# Reading a nanobody interface on a ThiS family protein

A glutamate on a helix, flanked by leucines and glutamines, marks this site on a ThiS family protein from Micrococcales. The structures and binding effects described here are computational estimates, which only experiments could confirm.

Target sequence: MSVRYFAAARAATGVEQEDVILDGQLSSGATREQFIELLVSLHPEVPAGEPPLSRVLPQCSFLVDGVALTDSTVAPGNRVDVLPPFAGG

Starting nanobody: QGQLVESGGGLVQPGGSLRLSCADAGDSISGYIMAWYRQAPGKERELVARILTFGFALYADFVKGRFTISRDNAKSTLYLQMNSLKPEDTAMYYCARSEPYEPDGVYWGQGTRVTVSA

Backbone model:
């Protein structure tokens, strides 16, 4: 699957986009909480002067193929946009 | 308080297998990310495998399907099944525990030695 990070999430990961592999027990999908734990585990280091990803992600919206993640899951073929709370212009 | 105690290390021939165990004598491992690290003589400690709170496993590239990490939350025990062992797998193997959102807050066991030699 493909993950794009915006704003504070991009700053915390140090990347704009990455491929994430959902295999094994996640091949049928990851819940929001499982997905957050996975992303934090992939990015344990904190860029200087930025909040850690573990503090940023719980506040984010996740768009799964353009649709807000609520009660569904993220699947291996999805594209995900990670959007911290928007403060406006 | 919770102490991680590794066991199952030993001397094995190349191509052999070992199963490492790590027990938490004072606490449950439920709710923690668990991991195995290793440190060969003269080298830095390196991640071998990590298992998330819900059981999803992540492996270092050098594992190449030879090792399997697993957890038994009911027994408060972490396992590493090591197959097709090579001399370069010789190292001190450490159990590690961390909270999901505290990646730098690692609690270490004392280690168990694995030697792969003809």
């Amino acid at each position: 699957m493909s993950v794009r990070y915006f704003a504070a999430a991009r700053a915390a990961t140090g990347v704009e986009q990455e491929d994430v592999i959902l295999d094994g027990q996640l091949s049928s999908g990851a819940t929001r909480e499982q997905f957050i734990e996975l992303l934090v585990s992939l990015h344990p280091e904190v860029p200087a002067g930025e909040p850690p990803l573990s503090r940023v992600l719980p506040q984010c919206s996740f768009l799964v193929d353009g649709v807000a993640l609520t009660d569904s899951t993220v699947a291996p073929g999805n594209r995900v946009d990670v959007l911290p709370p928007f403060a406006g212009g | 308080q919770g102490q991680l105690v590794e066991s199952g290390g030993g001397l094995v021939q190349p191509g052999g297998s070992l199963r490492l165990s790590c027990a938490d004598a004072g606490d449950s491992i439920s709710g923690y990310i668990m991991a195995w690290y290793r440190q060969a003589p003269g080298k830095e400690r390196e991640l071998v495998a990590r298992i998330l709170t819900f059981g999803f496993a992540l492996y270092a590239d050098f594992v190449k399907g030879r090792f399997t990490i697993s957890r038994d939350n009911a027994k408060s025990t972490l396992y590493l099944q090591m197959n097709s062992l090579k001399p370069e797998d010789t190292a001190m193997y450490y159990c590690a525990r961390s909270e999901p959102y505290e990646p730098d807050g690692v609690y270490w066991g004392q280690g168990t030695r694995v030697t792969v030699s003809a």

Numbering runs sequentially along each chain, with no antibody scheme. The glutamate is target Glu37, and all three of the nanobody's binding loops (CDRs) touch it. Every mutation is made in the nanobody, starting from the incumbent, the best design so far.

## Design 1

Phe54 in CDR2 rests against target Leu26, Gln34 and Glu37, and its backbone hydrogen-bonds to Gln25. What does Phe54Ile do?

Prediction: A large predicted loss of binding, with no reliable bound structure. Isoleucine is hydrophobic too, but probably cannot cover the same surface as a flat ring.

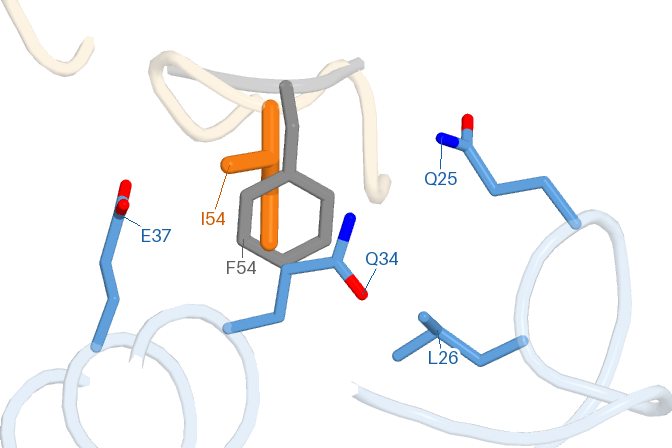
Phe54Ile is laid onto the earlier pose, with the old side chain gray, the new one orange and target Gln25, Leu26, Gln34 and Glu37 blue. Dashes in these pictures mark polar contacts in a single prediction; the description keeps to bonds found in a majority of the models.

## Design 2

Ile33 in CDR1 touches target Glu37, as does Phe54, while Arg50 in CDR2 hydrogen-bonds to the target's Ser41 backbone. How do Ile33Gln, Arg50His and Phe54Tyr fare together?

Prediction: They are predicted to impair binding severely, and the nanobody's placement becomes uncertain. Shorter reach at 50 or added polarity at 33 and 54 could be responsible.

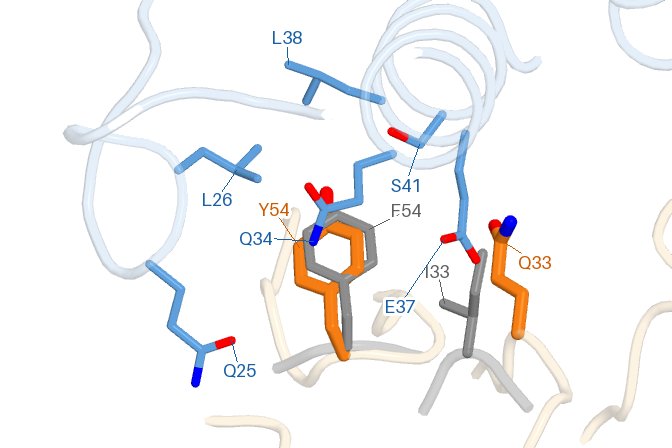
Phe54Tyr and Ile33Gln appear with target Leu26, Gln34, Glu37 and Ser41.

## Design 3

Leu52 in CDR2 lies against Glu37 and Leu38 on the target helix. What follows from Leu52Ser?

Prediction: Binding is predicted to diminish sharply, and no dependable complex emerges. Small, polar serine likely leaves a gap over the helix.

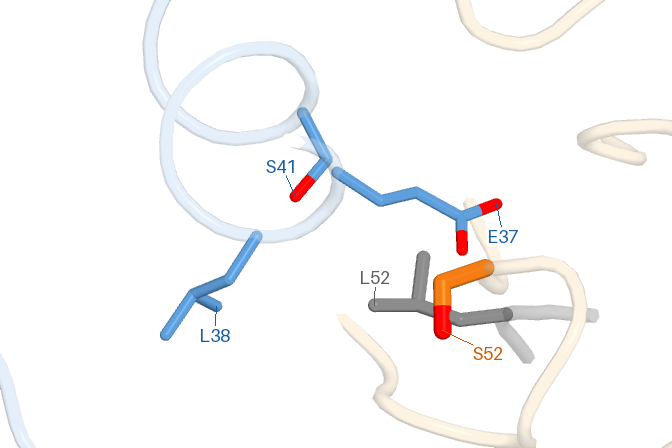
Leu52Ser is shown beside target Glu37, Leu38 and Ser41.

## Design 4

In CDR2, Thr53 hydrogen-bonds to target Glu37 and Leu58 touches target Leu38. In CDR3, Tyr101 meets target Ile36, Val40 and Ser54. What about Thr53Arg, Leu58Val and Tyr101Pro?

Prediction: A large predicted loss, without a trustworthy pose. Arginine may crowd the glutamate, valine has less reach and proline cannot donate a backbone hydrogen bond, but their effects cannot be separated.

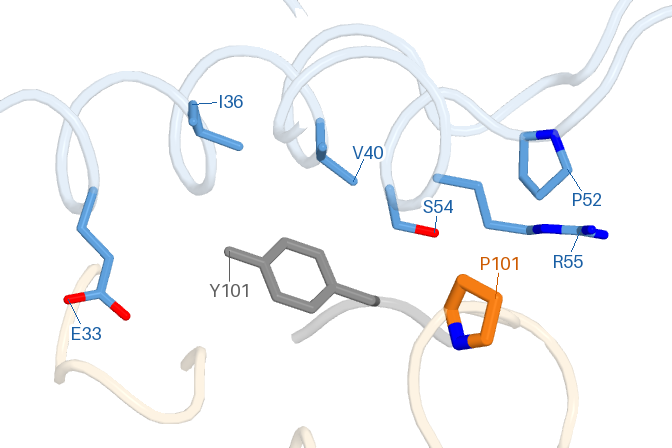
Tyr101Pro appears among target Ile36, Val40 and Ser54.

## Design 5

Phe54 has polar target neighbors, Gln34 and Glu37, as well as Leu26. How does Phe54Asn fare?

Prediction: It is predicted to impair binding greatly, leaving the contacts unresolved. A small amide probably cannot replace the ring's packing against leucine and the carbon stems of the polar residues.

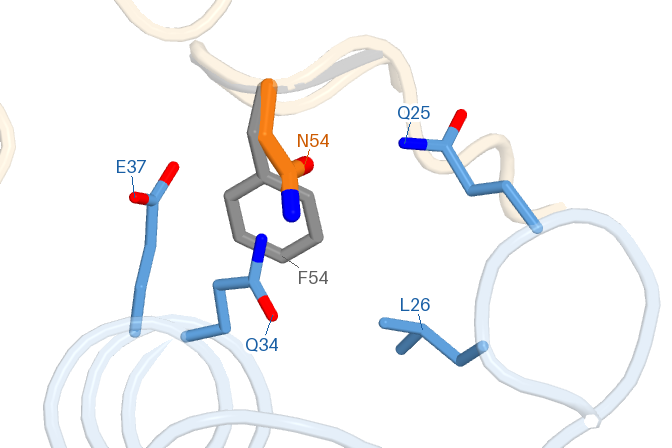
Phe54Asn is overlaid on the earlier pose near target Gln25, Leu26, Gln34 and Glu37.

## Design 6

Phe54Gly removes the side chain touching target Leu26, Gln34 and Glu37, leaving the backbone that bonds to Gln25. What happens?

Prediction: The predicted loss is large, with no settled binding mode. Backbone alone seems insufficient, and glycine may also loosen the loop.

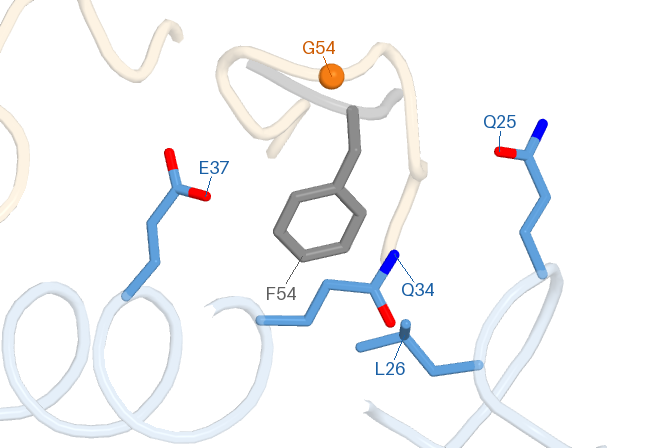
Phe54Gly is shown with target Gln25, Leu26, Gln34 and Glu37.

## Design 7

Thr53 presses against target Glu37 and hydrogen-bonds to it through both backbone and side chain. What does Thr53Ser change?

Prediction: Predicted binding is about the same, so the incumbent stays. Serine keeps the hydrogen bonds but loses the packing, and binder Tyr101 eases off target Val40 and Ser54. The hydroxyl appears to matter more than the methyl group.

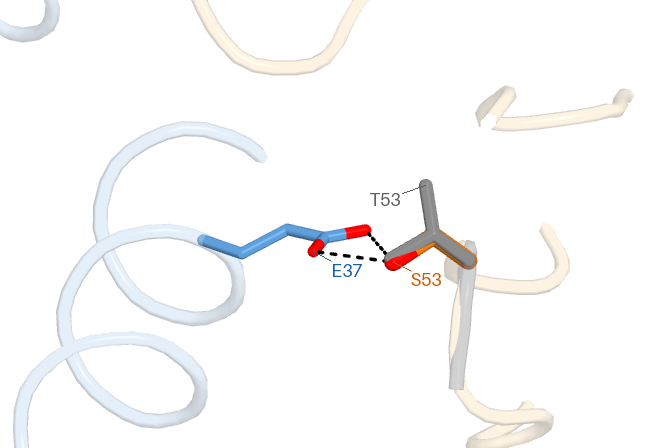
Thr53Ser faces target Glu37.

## Design 8

Ile33 and Phe54 both contact target Glu37, while Gly55 in CDR2 grazes target Gln25. What comes of Ile33Leu, Phe54Tyr and Gly55Arg?

Prediction: The combination is predicted to diminish binding steeply and gives no credible pose. Arginine might strain the turn, or the reshaped side chains at 33 and 54 might fit poorly.

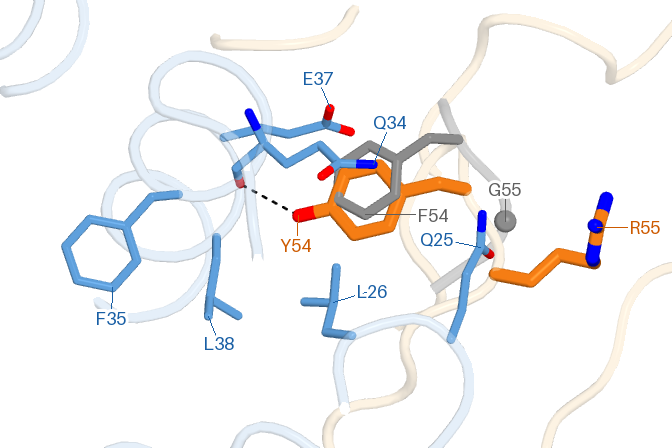
Phe54Tyr and Gly55Arg appear near target Gln25, Leu26, Gln34 and Glu37.

## Design 9

Asp104 in CDR3 only brushes Pro44 on a target loop. What is the effect of Asp104Ile?

Prediction: Predicted binding is essentially unchanged, and the mutation is not kept. Isoleucine finds no lasting target contact, so its hydrophobic surface presumably goes unused.

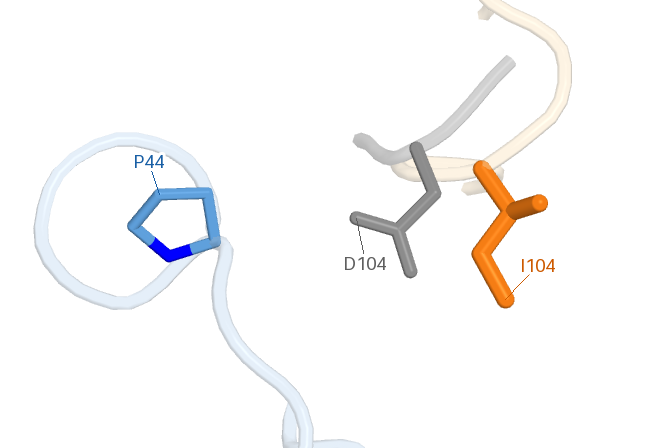
Asp104Ile is shown with target Pro44.

## Design 10

Phe54Thr puts a small, branched alcohol where the ring meets target Leu26, Gln34 and Glu37. How does it compare?

Prediction: A heavy predicted loss, with no reliable placement. Threonine, like isoleucine, asparagine and glycine, lacks the broad aromatic face that this patch seems to need.

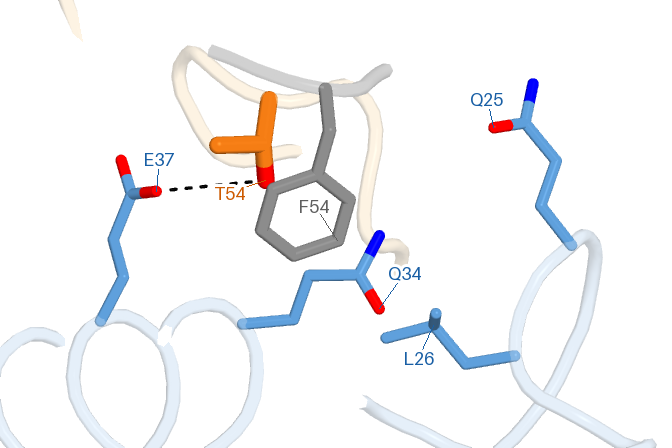
Phe54Thr appears beside target Gln25, Leu26, Gln34 and Glu37.

## Design 11

Thr53 bonds to target Glu37, Gly55 skims target Gln25, and Phe56 in CDR2 covers target Gln25, Leu26 and Leu38. What do Thr53Glu, Gly55Lys and Phe56Leu do?

Prediction: They are predicted to impair binding severely, and the complex is poorly defined. Repulsion between glutamates is plausible, though losing glycine's flexibility or the ring could also contribute.

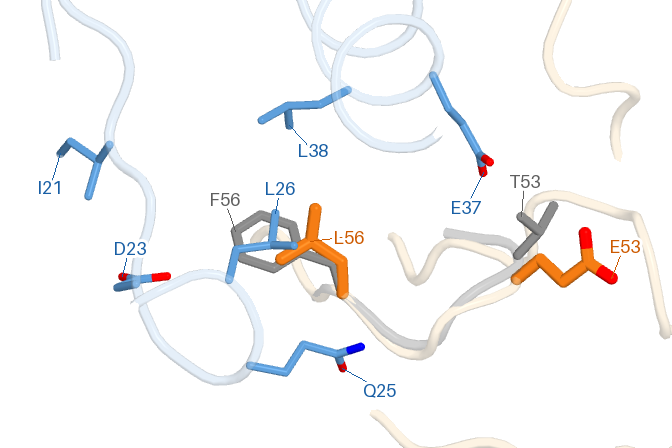
Phe56Leu and Thr53Glu are laid onto the earlier pose by target Gln25, Leu26, Glu37 and Leu38.

## Design 12

Asp104 still makes only glancing contact with target Pro44. What does Asp104Leu do?

Prediction: It is predicted to improve binding, and this design becomes the incumbent. Leucine settles against target Pro44 and Glu45, binder Pro103 takes over target Val40 from Tyr101, and that tyrosine reaches target Glu37. Since isoleucine made no difference, shape probably counts: leucine branches farther from the backbone.

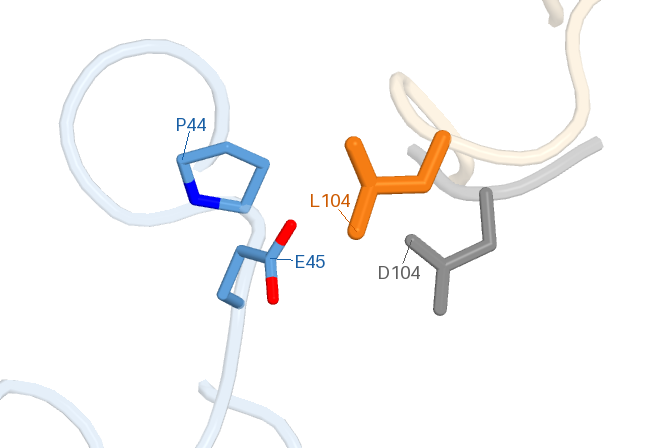
Asp104Leu is shown with target Pro44 and Glu45.

## Design 13

Tyr101 now touches target Ile36, Glu37 and Ser54, Leu104 meets target Pro44 and Glu45, and neighboring Gly105 has no stable partner. How do Tyr101His, Leu104Asp and Gly105Asn fare?

Prediction: A predicted gain, and all three pass into the new incumbent. His101 only grazes target Val40 and Ser54, Asp104 touches target Pro44, and Asn105 makes no lasting contact. In CDR2, the backbone bond to target Gln25 shifts from Phe54 to Ala57, Phe56 trades target Asp23 for Gln25, and Leu58 leaves target Leu38. These contacts neither explain the gain nor single out a mutation.

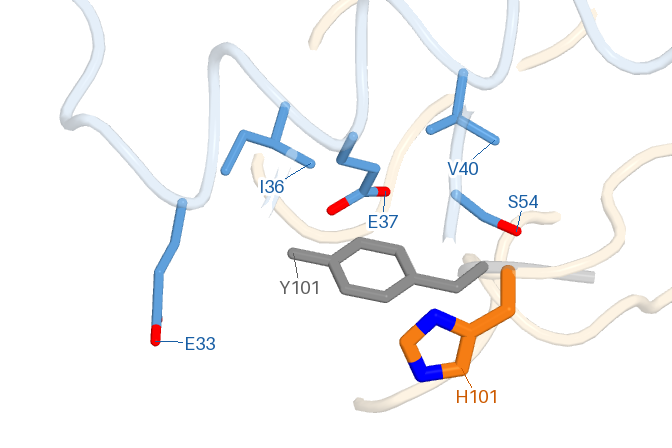
Tyr101His appears among target Ile36, Glu37, Val40 and Ser54.

## Design 14

His101 sits lightly against target Val40 and Ser54. What follows from His101Asn?

Prediction: Predicted binding holds level, and histidine stays. Asparagine hydrogen-bonds to target Ser54 through its backbone, which suggests that the side chain matters little in this exchange.

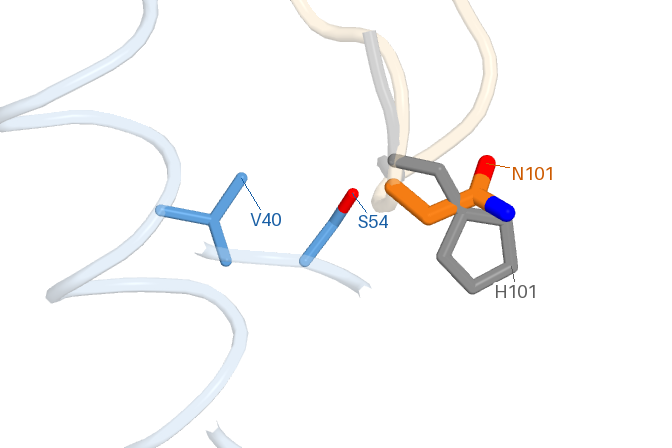
His101Asn is shown near target Val40 and Ser54.

## Design 15

Phe56 lies among target Leu22, Gln25, Leu26 and Leu38. What does Phe56Ala do?

Prediction: It is predicted to diminish binding. Alanine reaches only target Leu26, and binder Ala57 loses its bond to target Gln25, although Leu58 regains target Leu38. A methyl group likely underfills this leucine cluster.

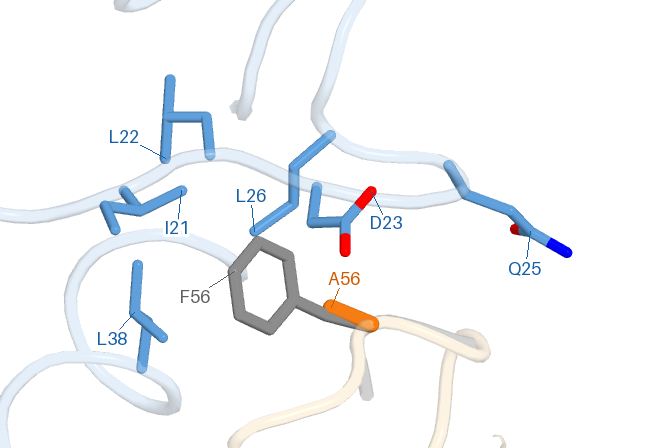
Phe56Ala appears with target Leu22, Gln25, Leu26 and Leu38.

## Design 16

Thr53 bonds to target Glu37, Phe54 covers target Leu26, Gln34 and Glu37, and Ala57's backbone bonds to target Gln25. What about Thr53Val, Phe54Tyr and Ala57Arg?

Prediction: A large predicted loss, with no convincing bound structure. Valine's lack of a hydroxyl is one suspect and arginine's bulk another. Tyrosine at 54 again accompanies a loss, but is never tested alone.

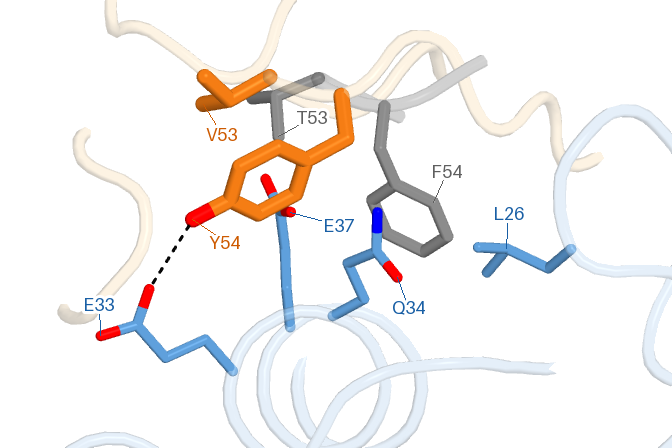
Phe54Tyr and Thr53Val are shown by target Leu26, Glu33, Gln34 and Glu37.

## Design 17

The incumbent's Asp104 rests on target Pro44. What does Asp104Leu do alongside His101 and Asn105?

Prediction: It is predicted to boost binding and is carried forward. Leucine again spans target Pro44 and Glu45, a fit that aspartate and isoleucine seem to miss. Design 13 therefore probably gained despite its return to aspartate.

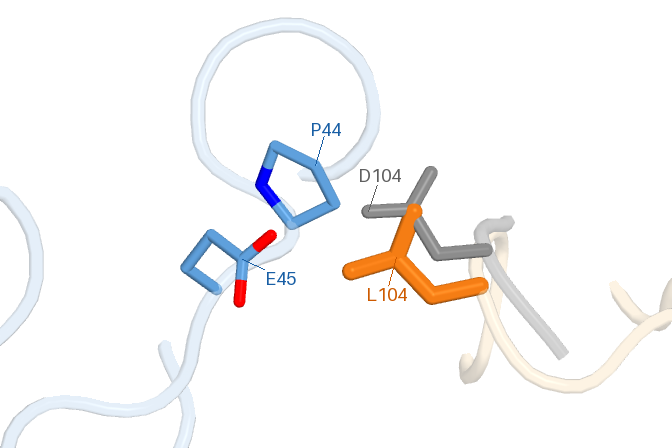
Asp104Leu appears beside target Pro44 and Glu45.

## Design 18

Phe56 occupies the target's leucine cluster, Pro100 in CDR3 touches target Glu37, and His101's backbone now bonds to target Ser54. How do Phe56Tyr, Pro100His and His101Val fare?

Prediction: They are predicted to impair binding greatly. Yet Tyr56 adds hydrogen bonds to target Ile21, Asp23 and Gln25, and positions 100 and 101 keep their partners. Packing on target Leu22 and the bond from binder Ala57 disappear, but the contacts hardly explain so large a drop. Burying a hydroxyl or losing proline's rigidity may be costly.

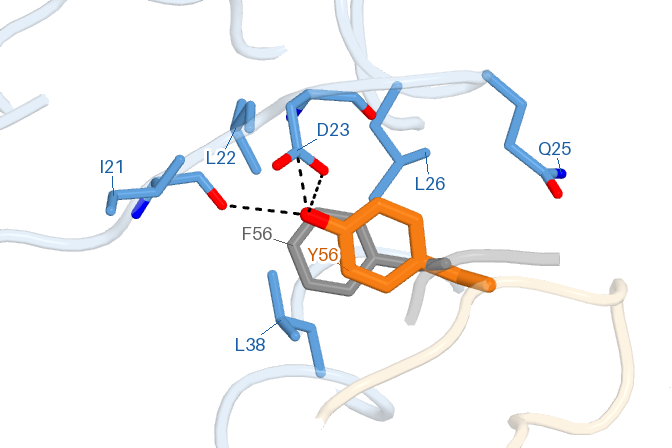
Phe56Tyr is shown among target Ile21, Leu22, Asp23, Gln25, Leu26 and Leu38.

## Design 19

His101 holds target Ser54 through a backbone hydrogen bond. What does His101Gln change?

Prediction: No appreciable change in binding is predicted, and the incumbent stands. Glutamine keeps the same bond, consistent with a position that accepts several polar side chains.

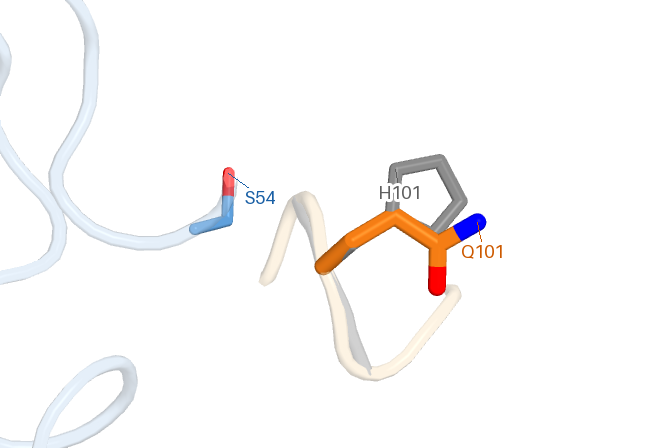
His101Gln appears next to target Ser54.

## What the target wants

Design 17 is the best overall: QGQLVESGGGLVQPGGSLRLSCADAGDSISGYIMAWYRQAPGKERELVARILTFGFALYADFVKGRFTISRDNAKSTLYLQMNSLKPEDTAMYYCARSEPHEPLNVYWGQGTRVTVSA

It carries Tyr101His, Asp104Leu and Gly105Asn and is predicted to bind far better than the start, with moderate confidence in the modelled interface.

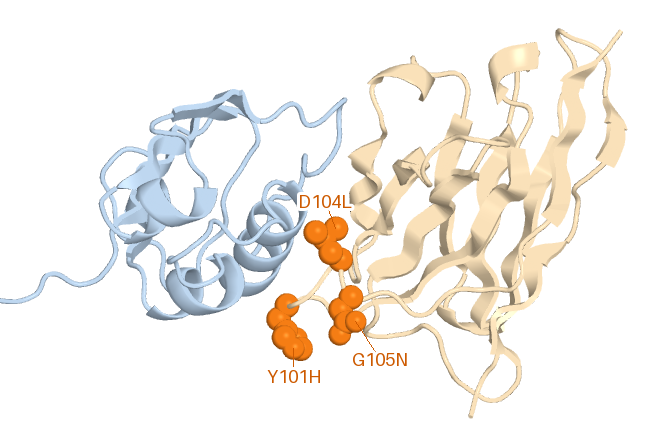
The final complex shows the target in pale blue and the nanobody in pale orange, with side chains that differ from the start as orange spheres.

The predictions favor a nanobody anchored by CDR2: phenylalanine at 54 against target Leu26, Gln34 and Glu37, phenylalanine at 56 in the leucine cluster, and leucine at 52 on the helix. Position 53 suits a small hydroxyl side chain, threonine or serine, that bonds to target Glu37. Binder Ile33, Arg50, Ala57, Leu58 and Pro100 add contacts whose individual worth is untested.

In CDR3, the predictions favor leucine at 104 against target Pro44 and Glu45, while histidine, asparagine and glutamine serve about equally at 101. They argue against nonaromatic residues at 54 and against shrinking 52 or 56. More tentatively, since the evidence comes from combined mutations, they disfavor charge at 53 or 55, proline at 101 and tyrosine in place of either phenylalanine.